Redesigning a minibinder against stage V sporulation protein S

The target is stage V sporulation protein S from Streptomyces, possibly one domain of it: MDPKKENGADDAVFFVKSSTSATDLGAAVAHAIYARKNITLRAIGAGAINQAVKSVPIAQGYAGSRGHRLAMRPAFFTATVPEGEVSGLSFVVFDEAA
The binder is a 94-residue minibinder, and its starting design is: MSSSSSDEDKDERLQQVYLTLFYFIDNGPSKEKLRKYFKTLSIEELEEFIEVLELLLSGNGSGYVDNSFSKKEREYLKNALVAVEEVLEEKKNA

Structure prediction before any mutation:
């Protein structure tokens, strides 16, 4: 039943809202880097996007002493909500030093 | 004639459910708007919303989905769960 097999266990997908703590999210991203997971942050709206983006330099602050150098690659996605279709952003977070 | 890739399709649908619910939290649509939206969904899609809402409300967030929810946000999620359950029952009784 559970589709989260070993390949799914290698993925860390974080859904972000405007009230998400960028500090807490940054720590979670750093831990996902330590676990060598494929990391994606997904957000709709300026507030949520702000928190997602800020989490990456915060994660870098945690991870830098281990030699990690974090980068992110944004991409658009579309979601269907009651008002119709809206655009959001996905951010792939990866370690350039890997 | 149905989908050939059902597990990948379900995973994609569940991610859309998480995204939509987080959008709802940020934008706060009324119960009337939520019900109107849920009425456009299939029974399977409604069940997927219930599954995710129950996970979020239980506090058993996976390492992939985290967020502490304020009291106001939790109350909103509870109201959304009631709305989706009402619509599901209406569809099953039709």
């Amino acid at each position: 039943m559970d589709p989260k097999k070993e390949n799914g266990a290698d993925d860390a997908v974080f859904f972000v809202k405007s009230s998400t703590s960028a500090t807490d999210l940054g720590a979670a991203v750093a831990h996902a880097i330590y676990a060598r997971k494929n990391i994606t942050l997904r957000a709709i709206g300026a507030g949520a996007i702000n928190q997602a983006v800020k989490s990456v330099p915060i994660a870098q602050g945690y991870a830098g002493s281990r030699g990690h150098r974090l980068a992110m690659r944004p991409a658009f996605f579309t979601a269907t909500v009651p008002e119709g279709e809206v655009s959001g952003l996905s951010f792939v977070v990866f370690d350039e030093a890997a | 004639m149905s989908s050939s890739s059902s597990d990948e399709d379900k995973d994609e649908r569940l991610q859309q459910v998480y995204l939509t619910l987080f959008y709802f939290i940020d934008n706060g649509p009324s119960k009337e708007k939520l019900r109107k939206y849920f009425k456009t969904l299939s029974i399977e899609e409604l069940e997927e919303f219930i599954e995710v809402l129950e996970l979020l409300l239980s506090g058993n967030g996976s390492g992939y989905v985290d967020n502490s929810f304020s009291k106001k946000e939790r109350e909103y999620l509870k109201n959304a769960l009631v709305a989706v359950e009402e619509v599901l029952e209406e569809k099953k009784n039709a």
Every structure and every verdict on binding below comes from computation; nothing here was measured in a laboratory.

1. Problem: Take the starting design as the parent sequence, the one each variant is compared with. Two changes fall in helix 1 and one in a loop: Q15S + L19D + Y64R. What becomes of the predicted binding? Solution: The variant is favored by the calculation and becomes the new parent sequence. Binder L19 packed on the target's F15, R42 and F77; D19 still packs on F15 and F77 and adds a salt bridge with R42. S15 gives up Q15's hydrogen bond to R42, and R64 makes only light contact. An acid facing a basic arginine is a likely reason, though the three changes came together.

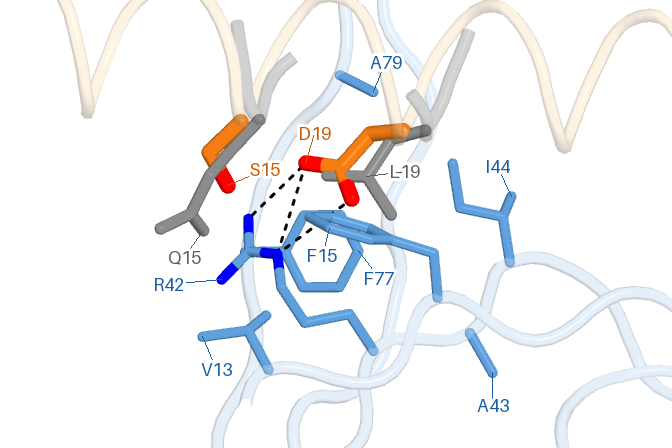
Binder changes L19D and Q15S near target residues F15, R42 and F77, with the old side chains in gray, the new ones in orange and the target in blue. Here and below, any dashes link polar atoms that lie close in one sampled model; the text follows the consensus of the predictions, so the two can differ.

2. Problem: Now try D11E + F24M in helix 1, L56I in helix 3 and R64G in the loop. Does the exchange pay? Solution: This variant too is favored by the calculation, and it replaces the parent sequence. M24 packs on the target's P82 just as F24 did. Positions 11 and 56 have no steady contact with the target before or after, and G64 touches it only lightly. Elsewhere, binder T20 now packs on V81 and Y23 on P82. The contacts don't show which change matters.

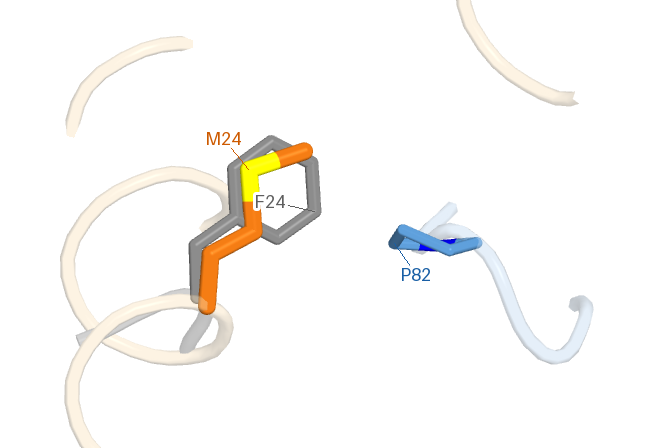
Binder change F24M beside target residue P82.

3. Problem: Three changes in helix 1, Y18F + F22G + M24F, join E73Q in helix 4. Can the interface absorb them? Solution: The variant is strongly disfavored by the calculation, so the parent sequence stays. In the parent, Y18 packs on the target's F15, F22 packs on F15, V16 and K17, and E73 holds K17 by a salt bridge and hydrogen-bonds to S19. The model settles on no reliable placement for the variant, so its own contacts can't be read. Glycine has no side chain to replace the phenyl ring, and glutamine has no charge to offer K17; either may contribute.

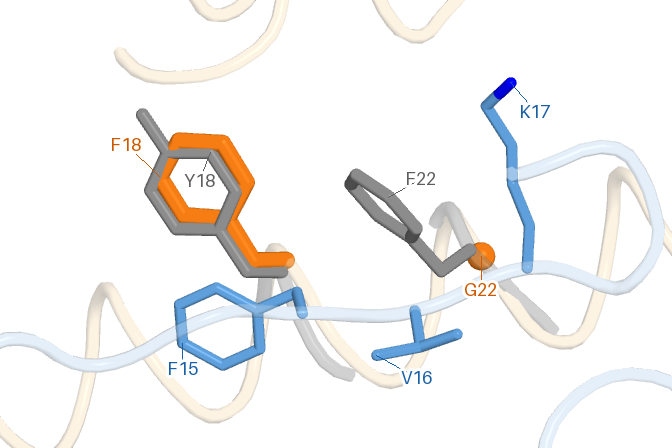
Binder changes F22G and Y18F, laid onto the parent's pose, near target residues F15, V16 and K17.

4. Problem: What if helix 1 takes T20W + Y23N, helix 2 takes Y37L and the loop takes V65M? Solution: The calculation disfavors this variant by a wide margin, and the parent sequence is kept. T20 and Y37 each hydrogen-bond to the backbone of the target's T80, while Y23 packs on I44, V81, P82 and E83 and hydrogen-bonds to E83. V65 packs on F14 and A28. With no trustworthy pose for the variant, the blame can't be divided, but tryptophan's bulk in place of a small threonine is one plausible problem.

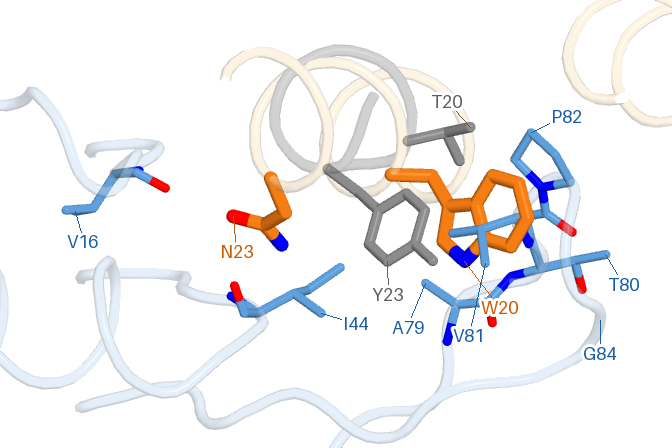
Binder changes Y23N and T20W, laid onto the parent's pose, near target residues I44, T80, V81 and P82.

5. Problem: Put leucine back in helix 1 with D19L, and add P29L + G63Q in the loops. Is the aspartate missed? Solution: The variant is disfavored by the calculation, and the parent sequence remains. L19 keeps its packing on the target's F15 and F77 and adds I44, but the salt bridge with R42 is gone. L29 still packs on P82 and reaches E83, and S15 gains a hydrogen bond to R42. Y37, itself unchanged, loses its contacts with T80. Losing the charge pair is a reasonable suspect, not a proven one.

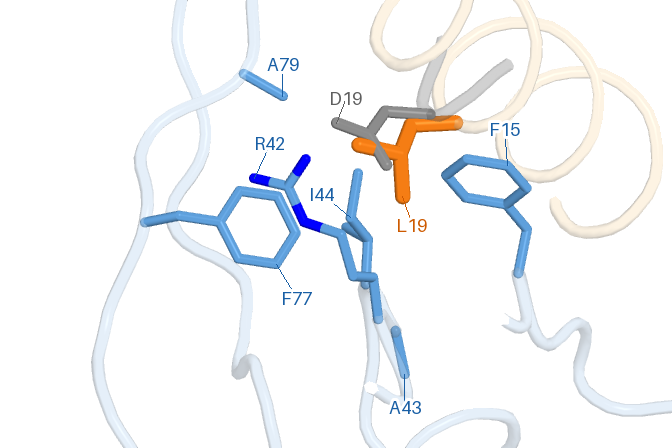
Binder change D19L near target residues F15, R42, I44 and F77.

6. Problem: Consider Y37W in helix 2 with G63A + V65I in the loop. Will one aromatic ring serve as well as another? Solution: The variant is neither favored nor disfavored by the calculation; it comes out about level, and the parent sequence is retained. W37 keeps the packing on the target's T80, V81 and P82 but loses the hydrogen bond to T80's backbone. I65 trades V65's packing on F14 and A28 for light contact, while K33 gains packing on P82. The preserved aromatic surface may explain why so little is lost.

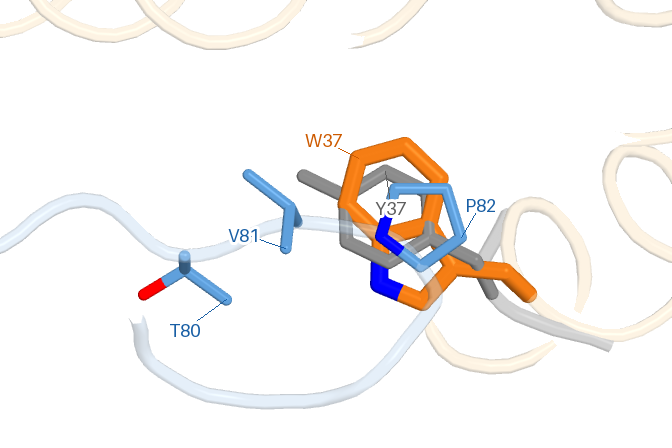
Binder change Y37W near target residues T80, V81 and P82.

7. Problem: Two tryptophans enter helix 1, T20W + I25W, and the loop takes G64K. Is there room for them? Solution: Apparently not: the variant is strongly disfavored by the calculation, and the parent sequence carries on. T20 packs on the target's V81 and hydrogen-bonds to T80's backbone; I25 packs on K17. No dependable pose emerges for the variant. Two much larger side chains on one helix face may crowd the target, though G64K can't be cleared.

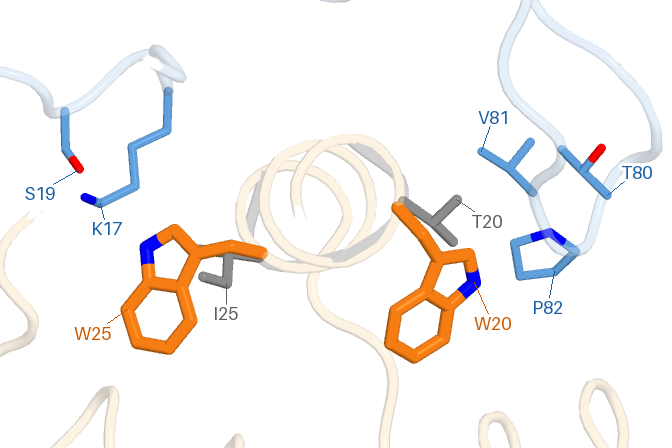
Binder changes T20W and I25W near target residues K17, T80, V81 and P82.

8. Problem: Suppose helix 1 takes D19Q, polar but uncharged, while the loop takes V65L + D66E. Is polarity enough? Solution: The variant is disfavored by the calculation, so the parent sequence stands. Q19 packs on the target's F15, I44 and F77 but has no salt bridge with R42. E66 gains packing on F14, L25 and A28, whereas L65 loses V65's packing and T20 loses its hydrogen bond to T80's backbone. Glutamine's lack of charge fits the result, but the other losses could matter as much.

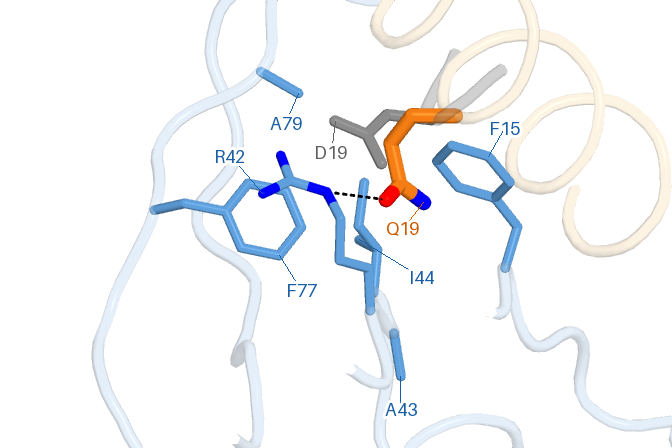
Binder change D19Q near target residues F15, R42, I44 and F77.

9. Problem: Change T20Y in helix 1, P29K in the loop and Y37Q in helix 2. Can a new charge make up for what is replaced? Solution: The variant is strongly disfavored by the calculation, and the parent sequence is unchanged. K29 does form a salt bridge with the target's E83, and Y20 packs on V81 and P82. Yet both hydrogen bonds to T80's backbone disappear, and Q37 packs only on P82. The lost aromatic ring at 37 probably costs contact that the new charge pair doesn't repay.

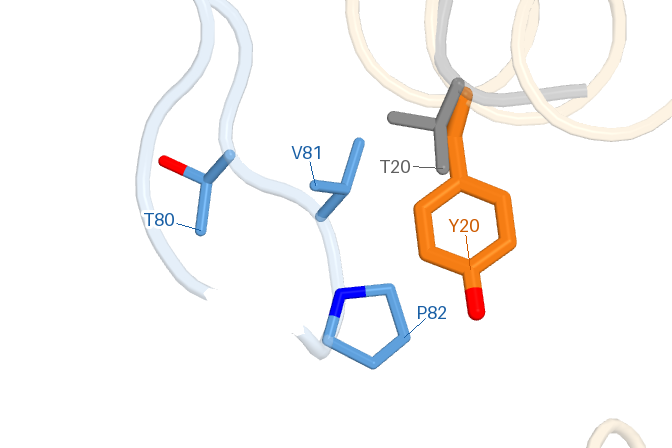
Binder change T20Y near target residues T80, V81 and P82.

10. Problem: What follows from D19G in helix 1, S68M in the loop and E73N in helix 4? Solution: A large penalty: the variant is strongly disfavored by the calculation, and the parent sequence holds its place. D19 and E73 make salt bridges with the target's R42 and K17, and S68 hydrogen-bonds to K17 through its own backbone. The variant's pose is too uncertain to interpret, but both changed acids have lost their charge, which may weaken the hold on two basic residues.

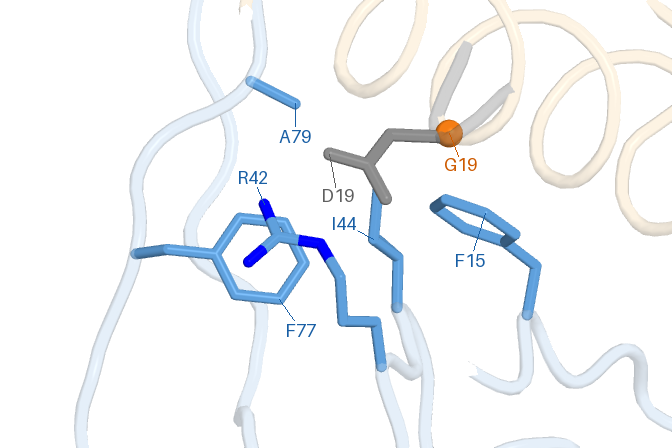
Binder change D19G, laid onto the parent's pose, near target residues F15, R42 and F77.

11. Problem: Keep the acids but alter their length, D26E in helix 1 and E73D in helix 4, alongside I25R in helix 1 and P29V in the loop. Is charge all that counts? Solution: The variant is strongly disfavored by the calculation, leaving the parent sequence in place. D26 packs on the target's K17 and S18 and hydrogen-bonds to S18's side chain and backbone; E73 pairs with K17. No clear pose survives. I25R also brings a positive charge toward K17, a likely source of repulsion, so the effect of acid length alone stays unknown.

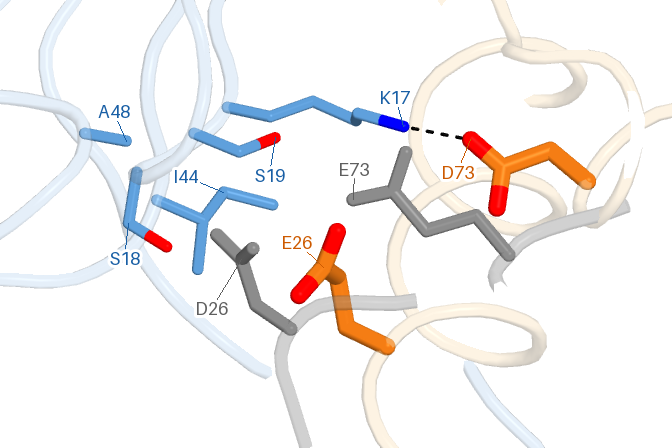
Binder changes D26E and E73D near target residues K17, S18 and S19.

12. Problem: Now D19A + I25F in helix 1, K33E in helix 2 and V65A in the loop. How much can smaller or different side chains hold? Solution: Too little, it seems: the variant is strongly disfavored by the calculation, and the parent sequence persists. A19 still packs on the target's F15 and F77 but can't pair with R42. F25 keeps contact with K17, while A65 barely reaches V13. S15 gains a hydrogen bond to R42, and G64 gains one between backbones with V13. The missing charge at 19 may count, but four changes are entangled.

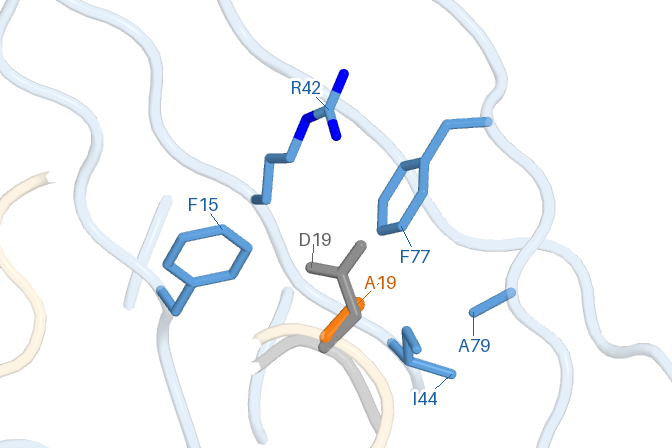
Binder change D19A near target residues F15, R42, I44 and F77.

13. Problem: Four changes in helix 1 favor plain hydrophobic side chains: Y18V + D19A + T20V + F22L. Can greasy contact do the work alone? Solution: The variant is disfavored by the calculation, and the parent sequence goes forward. V18 still packs on the target's F15, L22 on F15, V16 and K17, and V20 on V81. What vanishes is polar: D19's salt bridge with R42 and T20's hydrogen bond to T80's backbone. V65 also loses F14. The surviving packing suggests that those polar contacts matter.

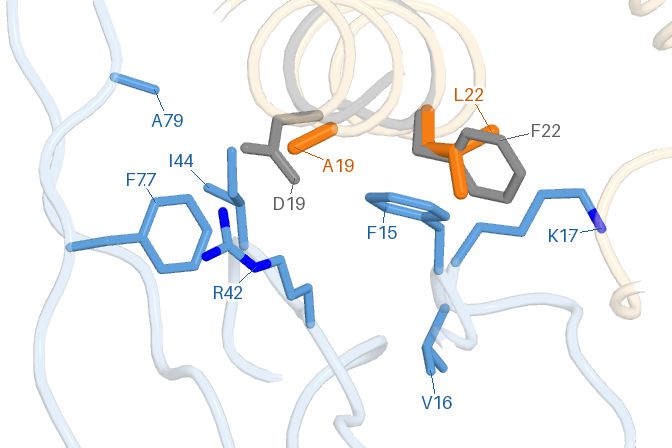
Binder changes F22L and D19A near target residues F15, V16, K17, R42 and F77.

14. Problem: Replace two acids with D26I in helix 1 and E73L in helix 4, and add Y37W in helix 2. Does the region accept it? Solution: The variant is strongly disfavored by the calculation, and the parent sequence is kept. Both acids contact the target's K17, with D26 also bonded to S18 and E73 to S19. The variant has no well-defined pose. Hydrophobic side chains can't replace those polar links, a likely reason given that Y37W appeared in a variant that came out level.

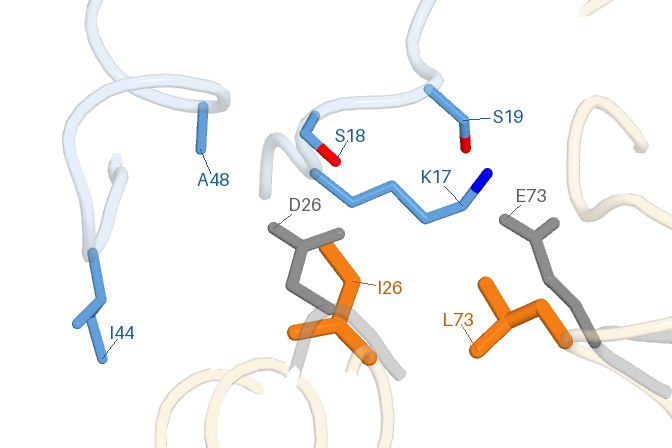
Binder changes D26I and E73L, laid onto the parent's pose, near target residues K17, S18 and S19.

15. Problem: Three aromatic rings arrive at once, T20Y + D26Y in helix 1 and V65F in the loop, with D66N beside it. Do they help? Solution: They don't: the variant is strongly disfavored by the calculation, and the parent sequence continues. D26's bonds to the target's S18, T20's to T80's backbone and V65's packing on F14 and A28 are all put at risk, and the model offers no firm pose. Tyrosine is bulkier than aspartate and carries no charge near K17, which may be part of the trouble.

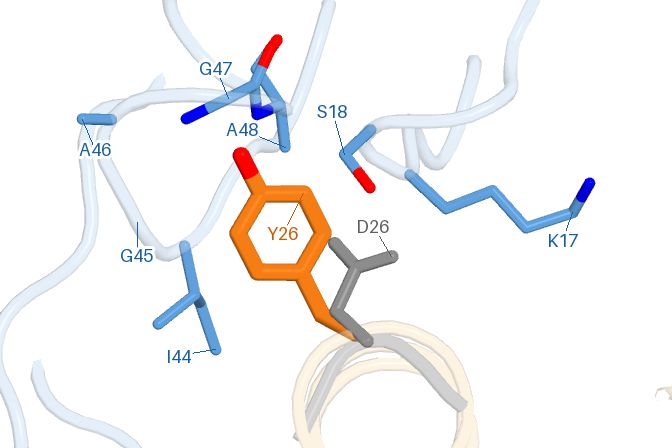
Binder change D26Y, laid onto the parent's pose, near target residues K17 and S18.

16. Problem: Try I25V + D26M in helix 1 and K33E in helix 2. Is this gentler set tolerated? Solution: No, the variant is strongly disfavored by the calculation, and the parent sequence stays. I25V is a small trim, but D26M removes the acid that bonds to the target's S18, and K33E places a negative charge where K33 lightly touched P82 and E83. With the pose unresolved, the lost acid is the simplest suspect.

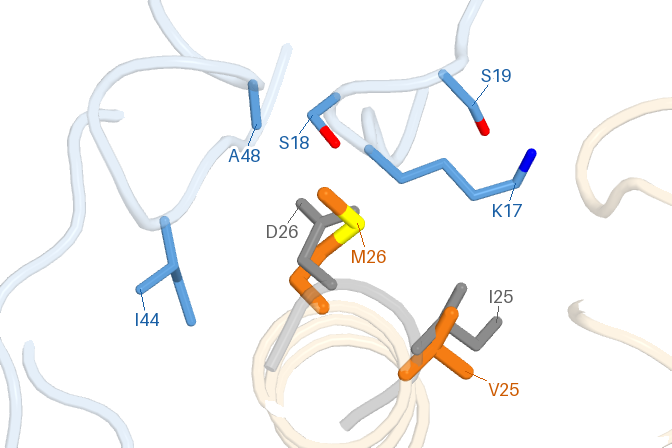
Binder changes D26M and I25V, laid onto the parent's pose, near target residues K17, S18 and S19.

17. Problem: Finally, Y18W + F22Q in helix 1 and F69Q in the loop. Can glutamine stand in for phenylalanine? Solution: The variant is strongly disfavored by the calculation, and the parent sequence is not replaced. F22 packs on the target's F15, V16 and K17, and F69 on K17. No settled pose appears for the variant. Swapping two hydrophobic rings for polar side chains probably weakens this patch, though Y18W may add to the damage.

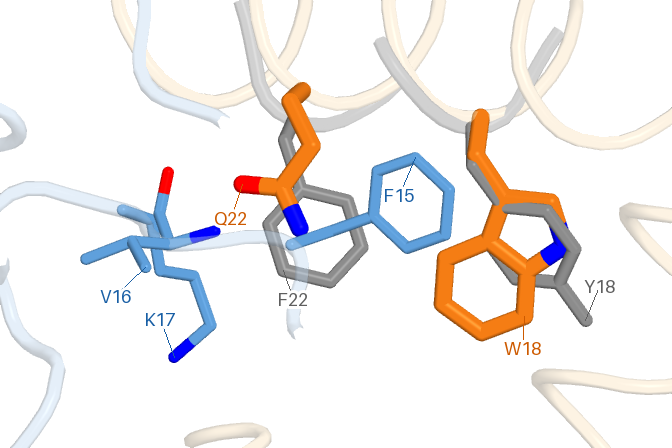
Binder changes F22Q and Y18W, laid onto the parent's pose, near target residues F15, V16 and K17.

The best design overall is the one produced by the second variant, which carries Q15S, L19D, D11E, F24M, L56I and Y64G relative to the start: MSSSSSDEDKEERLSQVYDTLFYMIDNGPSKEKLRKYFKTLSIEELEEFIEVLELILSGNGSGGVDNSFSKKEREYLKNALVAVEEVLEEKKNA

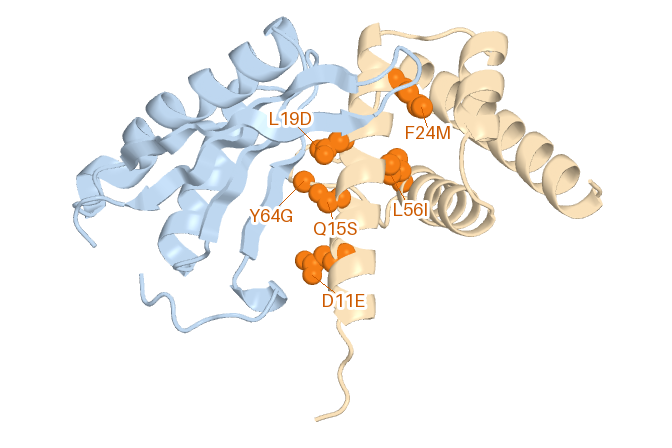
The whole final complex, with the target in pale blue, the binder in pale orange and the side chains that differ from the start as orange spheres.

What does this target want from a binder? The predictions favor an acid at binder position 19, facing R42; leucine, glutamine, glycine and alanine all appear in losing variants. They favor acids at 26 and 73 too, near K17, S18 and S19, where every replacement tried belongs to a strongly disfavored set. Position 22 suits a large hydrophobic side chain, best as phenylalanine, against F15, V16 and K17. Position 18 does best as tyrosine, and position 25 as isoleucine. Around T80, V81, P82 and E83, the predictions favor a small side chain that can hydrogen-bond at 20, tyrosine at 23 and an aromatic ring at 37. The things to avoid are bulk at 20, lost charge at 19, 26 or 73, and polar replacements for the rings at 22 and 37. Since changes were always tested in groups, each of these lessons is a well-supported suspicion, not an isolated effect.